Varying a helical minibinder against SlyB

The target is the SlyB protein from Capnocytophaga: MKKVLLMGVLASFMLVSCGTAKSPEMKRLEKQQQALKLNTELNELQMRLTQEQTNNQSLQTEATQANEEATNRTDAFSDANSASASAKKANKAQKALRKASRANRNLAKSNRRIEKLQKDITKLQEKITKLNAEVEFSK

The starting design is a 79-residue minibinder: MSDRERQRALERRAVKFLKVLEGKAADLIAFVARVIAAIAGDPDNADYAAALKSNLAGIEEDLEDIQEVIERVERLLRQ

Predicted complex (target, then binder):
């Protein structure tokens, strides 16, 4: 029983190995399977692009709000009534400037990710178009 | 308007806004430096002078960070 099972498994591996000479139909099927794999990858990249574009809108809002707060905190320094008031205003302005810097850095990183995704999608679409044309001509 | 054109317009708006913020951060640095000088050597204001010196260093660092972000966005616009 164990020896019969082992021989069955070995014979299956040998049949697969002996089938390495590919017919034109098998080569065409392999290209179609590759095209399906690339279309699946394209769908994933397009989903990632949509997700990042949504995140980018949130980051634009955050950066706009942080920039406005920093502007407001830095516009009000016409005079200082006391050292205490000056220290309090400077601390709030510094915190607002730091928040604005971070928000705009995050937005710039998101914009870079979007550009990379768009380039990768374009390249993948061109690859899929070429592969589909090869399959069509092999009919 | 294409998505790429819309994105570039948003990036140009961001650079314009950040350059205004850069100028205001520089003005704030000058203000804080003047207040520190005005209260220097006054023992009643020693704690506030120390706080303002710490804030000045933080604002200078934030200005450098703002300048770095401007440079990064301008590089994206050139692509």
């Amino acid at each position: 029983m164990k020896k019969v099972l082992l021989m069955g498994v070995l014979a299956s591996f040998m049949l697969v190995s002996c089938g390495t000479a590919k017919s034109p139909e098998m080569k065409r099927l392999e290209k179609q399977q590759q095209a399906l794999k690339l279309n699946t990858e394209l769908n994933e990249l397009q989903m990632r692009l949509t997700q990042e574009q949504t995140n980018n809108q949130s980051l634009q809002t955050e950066a706009t709000q942080a920039n406005e707060e920093a502007t407001n905190r830095t516009d009000a320094f016409s005079d200082a009534n006391s050292a205490s008031a000056s220290a309090k205003k400077a601390n709030k302005a510094q915190k607002a400037l730091r928040k604005a810097s971070r928000a705009n850095r995050n937005l710039a990183k998101s914009n870079r990710r979007i550009e990379k995704l768009q380039k990768d999608i374009t390249k993948l679409q061109e690859k899929i178009t070429k592969l589909n044309a090869e399959v069509e001509f092999s009919k | 308007m294409s998505d790429r054109e819309r994105q570039r317009a948003l990036e140009r708006r961001a650079v314009k806004f950040l350059k205004v913020l850069e100028g205001k951060a520089a003005d704030l640095i000058a203000f804080v430096a003047r207040v520190i000088a005005a209260i220097a050597g006054d023992p009643d204001n020693a704690d506030y002078a120390a706080a303002l010196k710490s804030n000045l260093a933080g604002i200078e660092e934030d200005l450098e960070d703002i300048q770095e972000v401007i440079e990064r966005v301008e590089r994206l616009l050139r692509q």

The site spans helical stretches of SlyB from Q60 to Q118. It offers many alanines, the larger hydrophobic residues F77 and L97, and charged groups including D75, R98, R105, R112 and E115. The binder lies against it with two helices joined by a loop.

All structures and binding outcomes here are computer predictions, not measurements. Each design makes one substitution in the parent sequence, meaning the best design so far, and is compared with it.

What is the verdict on L28H, which replaces a first-helix leucine resting against the target's T74 and F77? It is predicted to be highly detrimental. The binder can no longer be placed on SlyB with confidence, so there are no new contacts to read. A polar ring probably makes a poor substitute for leucine beside the hydrophobic F77.

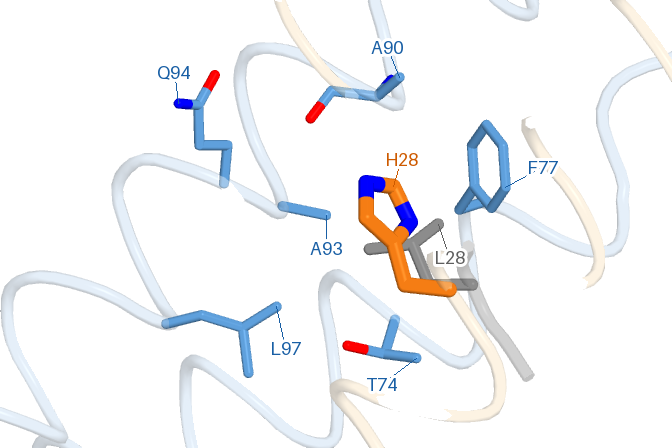
L28H, with the old side chain in gray, the new one in orange, and target residues including T74, F77 and L97 in blue. Here and below, any dashes link polar atoms that lie close in one sampled model; the text counts only contacts that most of the models share.

E68, on the binder's second helix, only grazes the target's R105. Should we expect E68I to leave binding intact, or change it? Leave it intact, the prediction says. Isoleucine finds no steady partner, and some first-helix contacts shift. The glutamate seems to contribute little despite the nearby positive charge, and the parent sequence stays as it is.

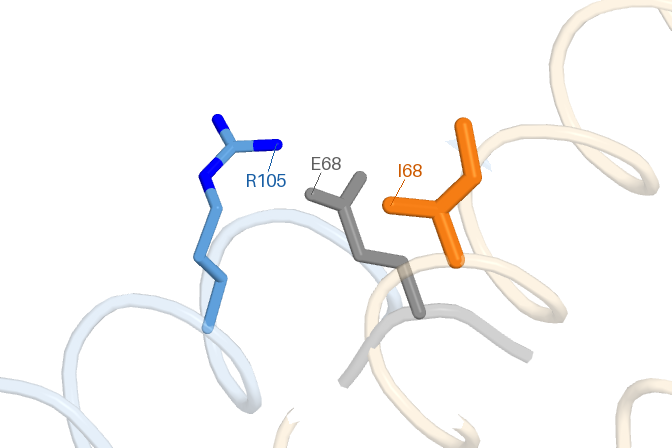
E68I and the target's R105.

The binder's Y48, early in the second helix, lies against the target's A83 and S84. Does Y48D weaken or strengthen binding? Neither: predicted binding is steady, and the substitution is not kept. Aspartate reaches both residues and adds a hydrogen bond to the backbone of S84, which may offset losing the ring and some first-helix contacts.

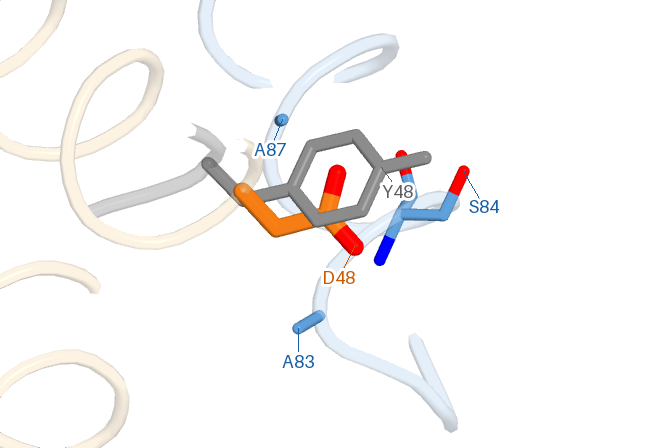
Y48D with target residues A83, S84 and A87.

Farther along that helix, V69 touches the target's N104 and R105. What is the verdict on V69I? Beneficial, by the computation, and I69 joins the parent sequence. Isoleucine keeps the same partners, and its extra carbon may fill the space better. Elsewhere, the binder's D62 gains a salt bridge to the target's R98, while the binder's R8 loses one to the target's E115, so the effect may not be purely local.

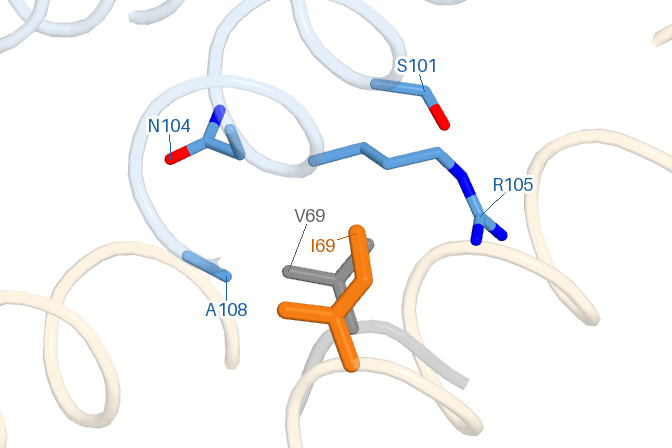
V69I among the target's S101, N104, R105 and A108.

I59 sits in the binder's second helix, against the target's Q94. Should we expect I59H to preserve binding or alter it? The prediction is a large change for the worse, with no reliable bound arrangement. The target's A90, A93 and L97 are also nearby, and that largely nonpolar setting probably suits isoleucine better than histidine, whose nitrogens need hydrogen-bond partners.

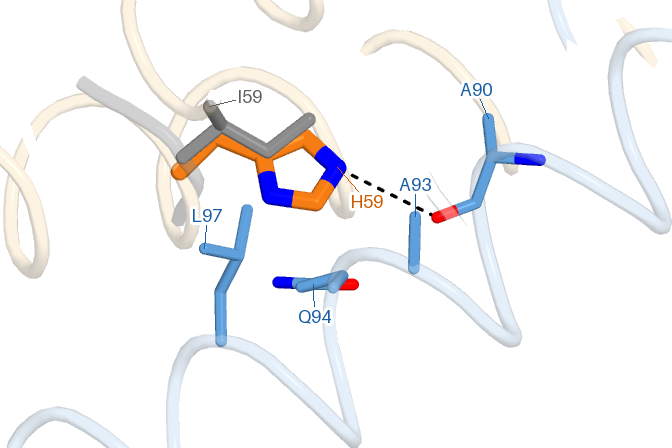
I59H with the target's A90, A93, Q94 and L97.

Near the end of the binder's first helix, I39 meets the target's A83. Does I39F weaken or strengthen binding? Modelled binding holds about level, so isoleucine stays. Phenylalanine touches the same alanine and picks up no other partner, suggesting that there is room for a ring but little for it to gain.

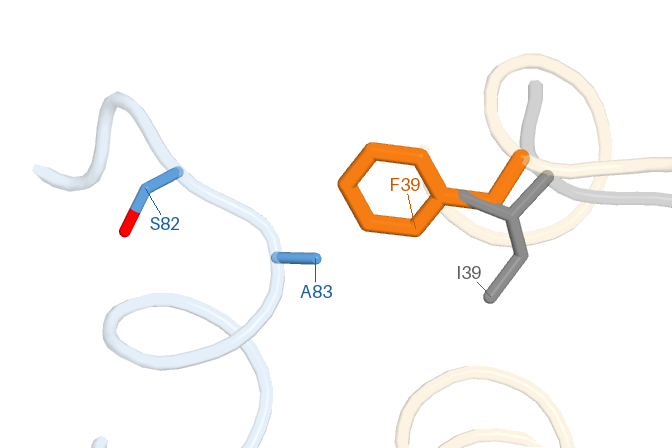
I39F beside target residues S82 and A83.

The binder's N45, in the loop, also contacts the target's A83. How does N45I fare? It is computed to be strongly detrimental, and no dependable complex emerges. Asparagine often supports turns through hydrogen bonds and backbone angles that isoleucine cannot easily match, so the damage may lie in the loop's shape.

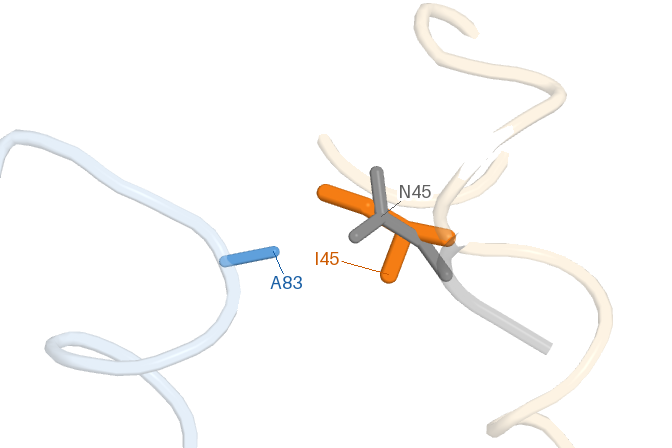
N45I laid onto the earlier design's pose, with the target's A83.

In the parent sequence, F31 on the first helix leans on the target's F77 and S86. Would we expect F31L to leave binding intact, or change it? Change it, and much for the better in the prediction, so L31 is carried forward. Leucine keeps the F77 contact. The binder's V32 and V35 now reach F77 too, with V35 leaving S86, and the binder's L28 meets the target's T74. The smaller side chain plausibly lets the helix settle around the target's ring.

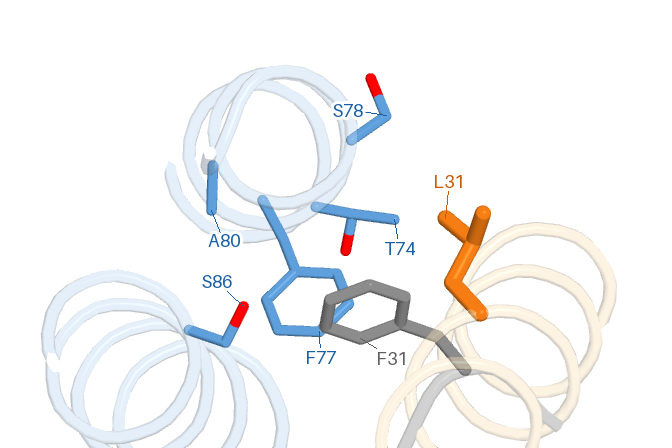
F31L with target residues including T74, F77 and S86.

The binder's D62, in the second helix, touches the target's L97 and forms a salt bridge with its R98. Does D62N weaken or strengthen binding? It sharply weakens predicted binding. The binder adopts a different pose, in which N62 hydrogen-bonds to the target's T74 and the backbone of T71, and contacts D75. Since the two side chains are similar in size, the negative charge probably helps hold the original alignment.

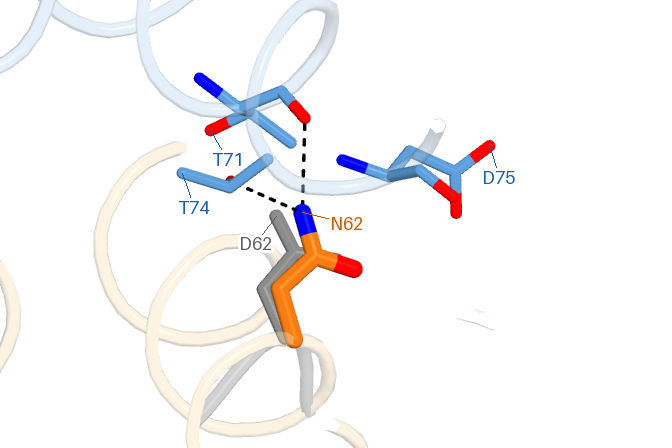
D62N with the target's T71, T74 and D75, the old binder laid onto the new pose.

Back in the binder's loop, N45 still rests on the target's A83. What is the verdict on N45W? Very detrimental, according to the prediction. Tryptophan keeps that contact, and the binder's Y48 loses touch with the target's A87, which hardly explains so large a drop. Taken with N45I, the result suggests that this loop tolerates bulky hydrophobic residues poorly.

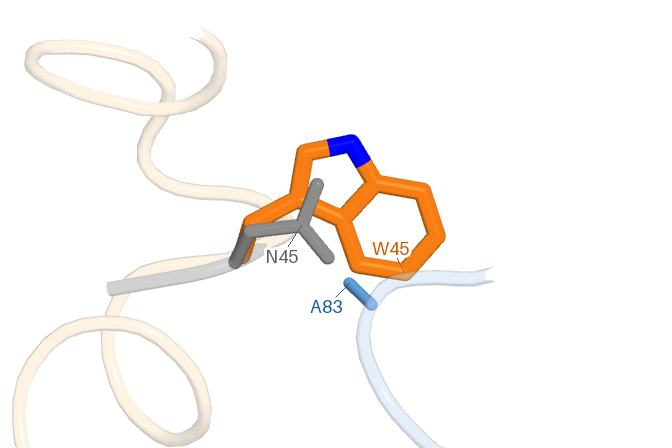
N45W next to the target's A83.

F17, on the binder's first helix, contacts the target's L107 and hydrogen-bonds through its backbone to the target's N67. Should F17Q leave binding as it is, or change it? Computed binding changes for the better, and Q17 enters the parent sequence. Glutamine only brushes the target's T64 and N67. Elsewhere, the binder's E11 reaches the target's E115, and the binder's N55 gains a hydrogen bond to the backbone of the target's A87. A polar residue may suit this edge better, though the contacts give no clear explanation.

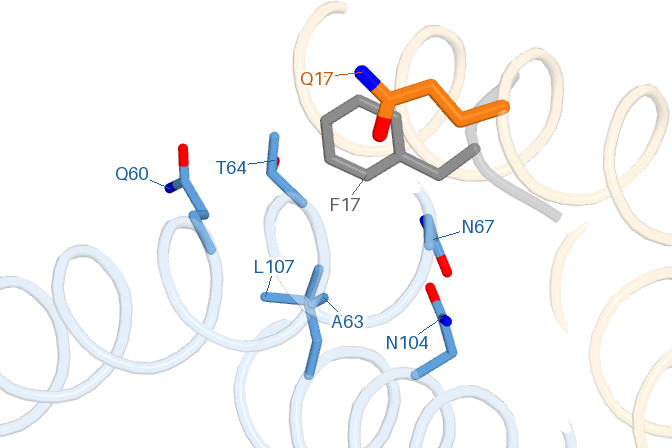
F17Q with target residues including T64, N67 and L107.

Near the binder's C-terminus, L76 lies along the target's R112. Does L76W strengthen binding or weaken it? Neither, in the prediction, and leucine is retained. Tryptophan covers the target's A108 as well as R112, but extra contact at this end of the helix apparently adds little.

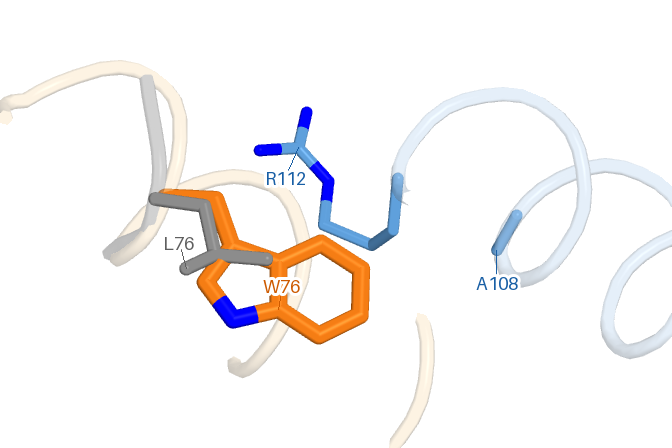
L76W with the target's A108 and R112.

What is the verdict on L18P, at a first-helix leucine that touches the target's N104? The predicted effect is detrimental. Proline still meets N104, but the binder's Q7 loses its hydrogen bond to the target's N111, and the target's E115 loses both a salt bridge with the binder's R8 and packing with its E11. Proline lacks a backbone amide hydrogen and probably distorts the helix, displacing its N-terminal end.

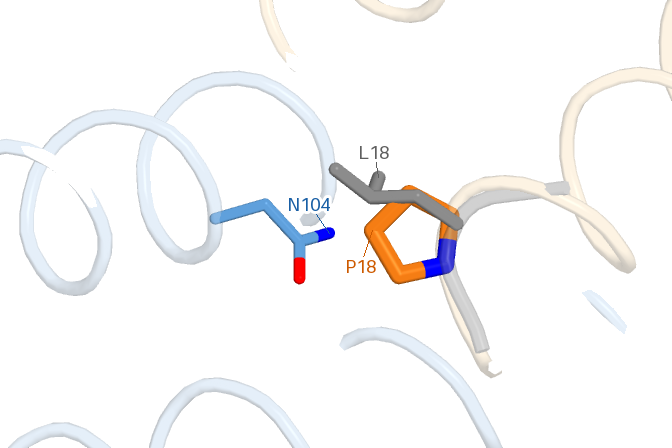
L18P beside the target's N104.

The binder's E68 remains just within reach of the target's R105. Should we expect E68Q to change binding? Modelled binding is left intact, and the parent sequence is unchanged. Glutamine, like isoleucine before it, makes no lasting target contact, which supports the idea that this charge is dispensable.

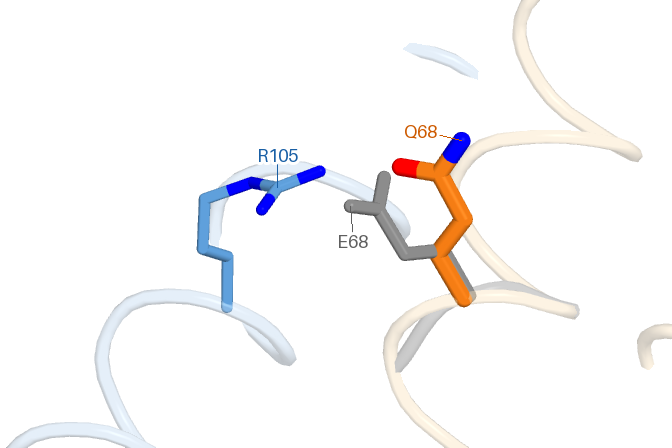
E68Q and the target's R105.

Does L18T, which replaces the binder's leucine next to the target's N104, weaken or strengthen binding? Predicted binding stays about the same, so L18 remains. Threonine touches N104 and hydrogen-bonds to it, while elsewhere the binder gains some packing and loses hydrogen bonds to the target's backbone. Leucine itself seems unnecessary here, which points to backbone disruption as the trouble with proline.

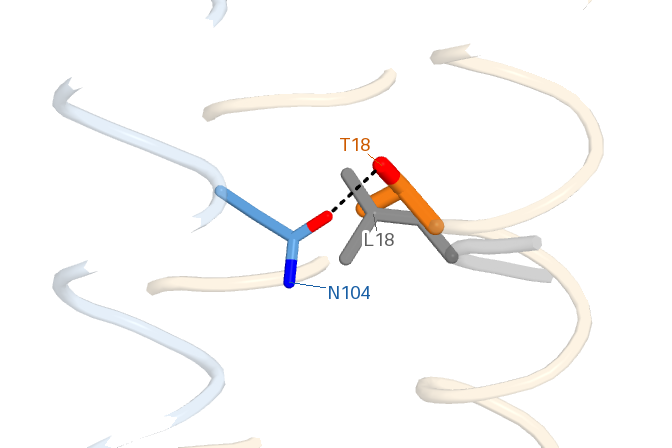
L18T with the target's N104.

L10, early in the binder's first helix, makes only glancing contact with the target's Q60. How does L10W fare? It is predicted to be detrimental. Tryptophan settles against Q60, but the binder's Q7 loses the target's I114, and the binder's E11 no longer nestles against the target's N111 and E115. Accommodating the large ring may pull this end of the helix away from those partners.

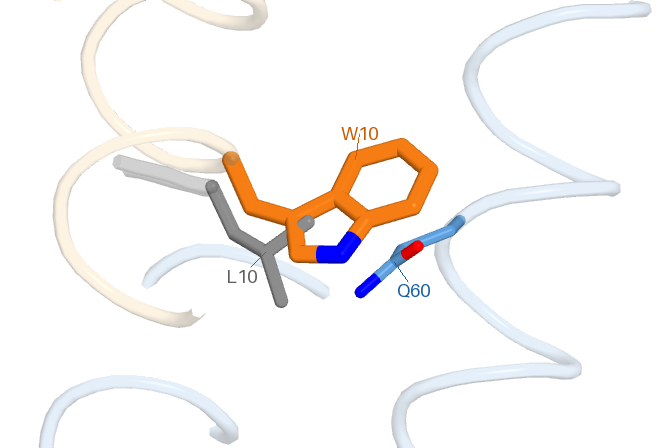
L10W beside the target's Q60.

The best design overall carries V69I, F31L and F17Q, and is predicted to bind far better than the start: MSDRERQRALERRAVKQLKVLEGKAADLIALVARVIAAIAGDPDNADYAAALKSNLAGIEEDLEDIQEIIERVERLLRQ

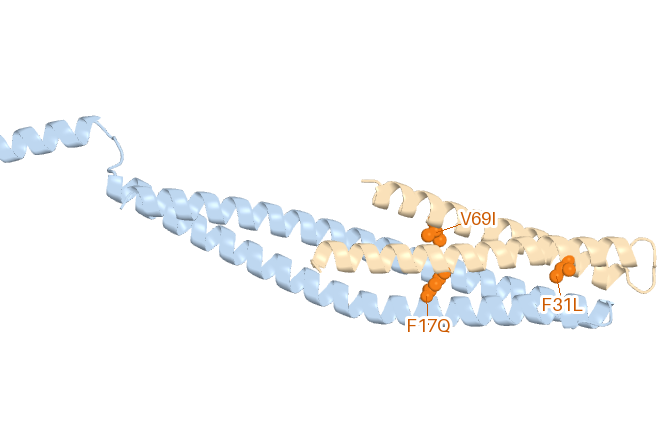
The whole final complex, with the target in pale blue, the binder in pale orange, and the side chains from F17Q, F31L and V69I as orange spheres.

The predictions favor a binder with medium-sized aliphatic side chains along the middle of its interface. The binder's L28, L31, V32 and V35 gather around the target's F77, with leucine preferred to phenylalanine at 31. Its I59 lies against the target's Q94 and L97, and isoleucine does better than valine at 69, beside the target's N104 and R105. Among polar residues, they favor aspartate at binder position 62, opposite the target's R98, along with asparagine at 45 in the loop and glutamine over phenylalanine at 17.

They argue against histidine at binder positions 28 and 59, neutralizing 62, bulky hydrophobic residues at 45, proline at 18 and tryptophan at 10. Positions 39, 48, 68 and 76 accept the substitutions tried, as 18 accepts threonine, with no clear gain in predicted binding.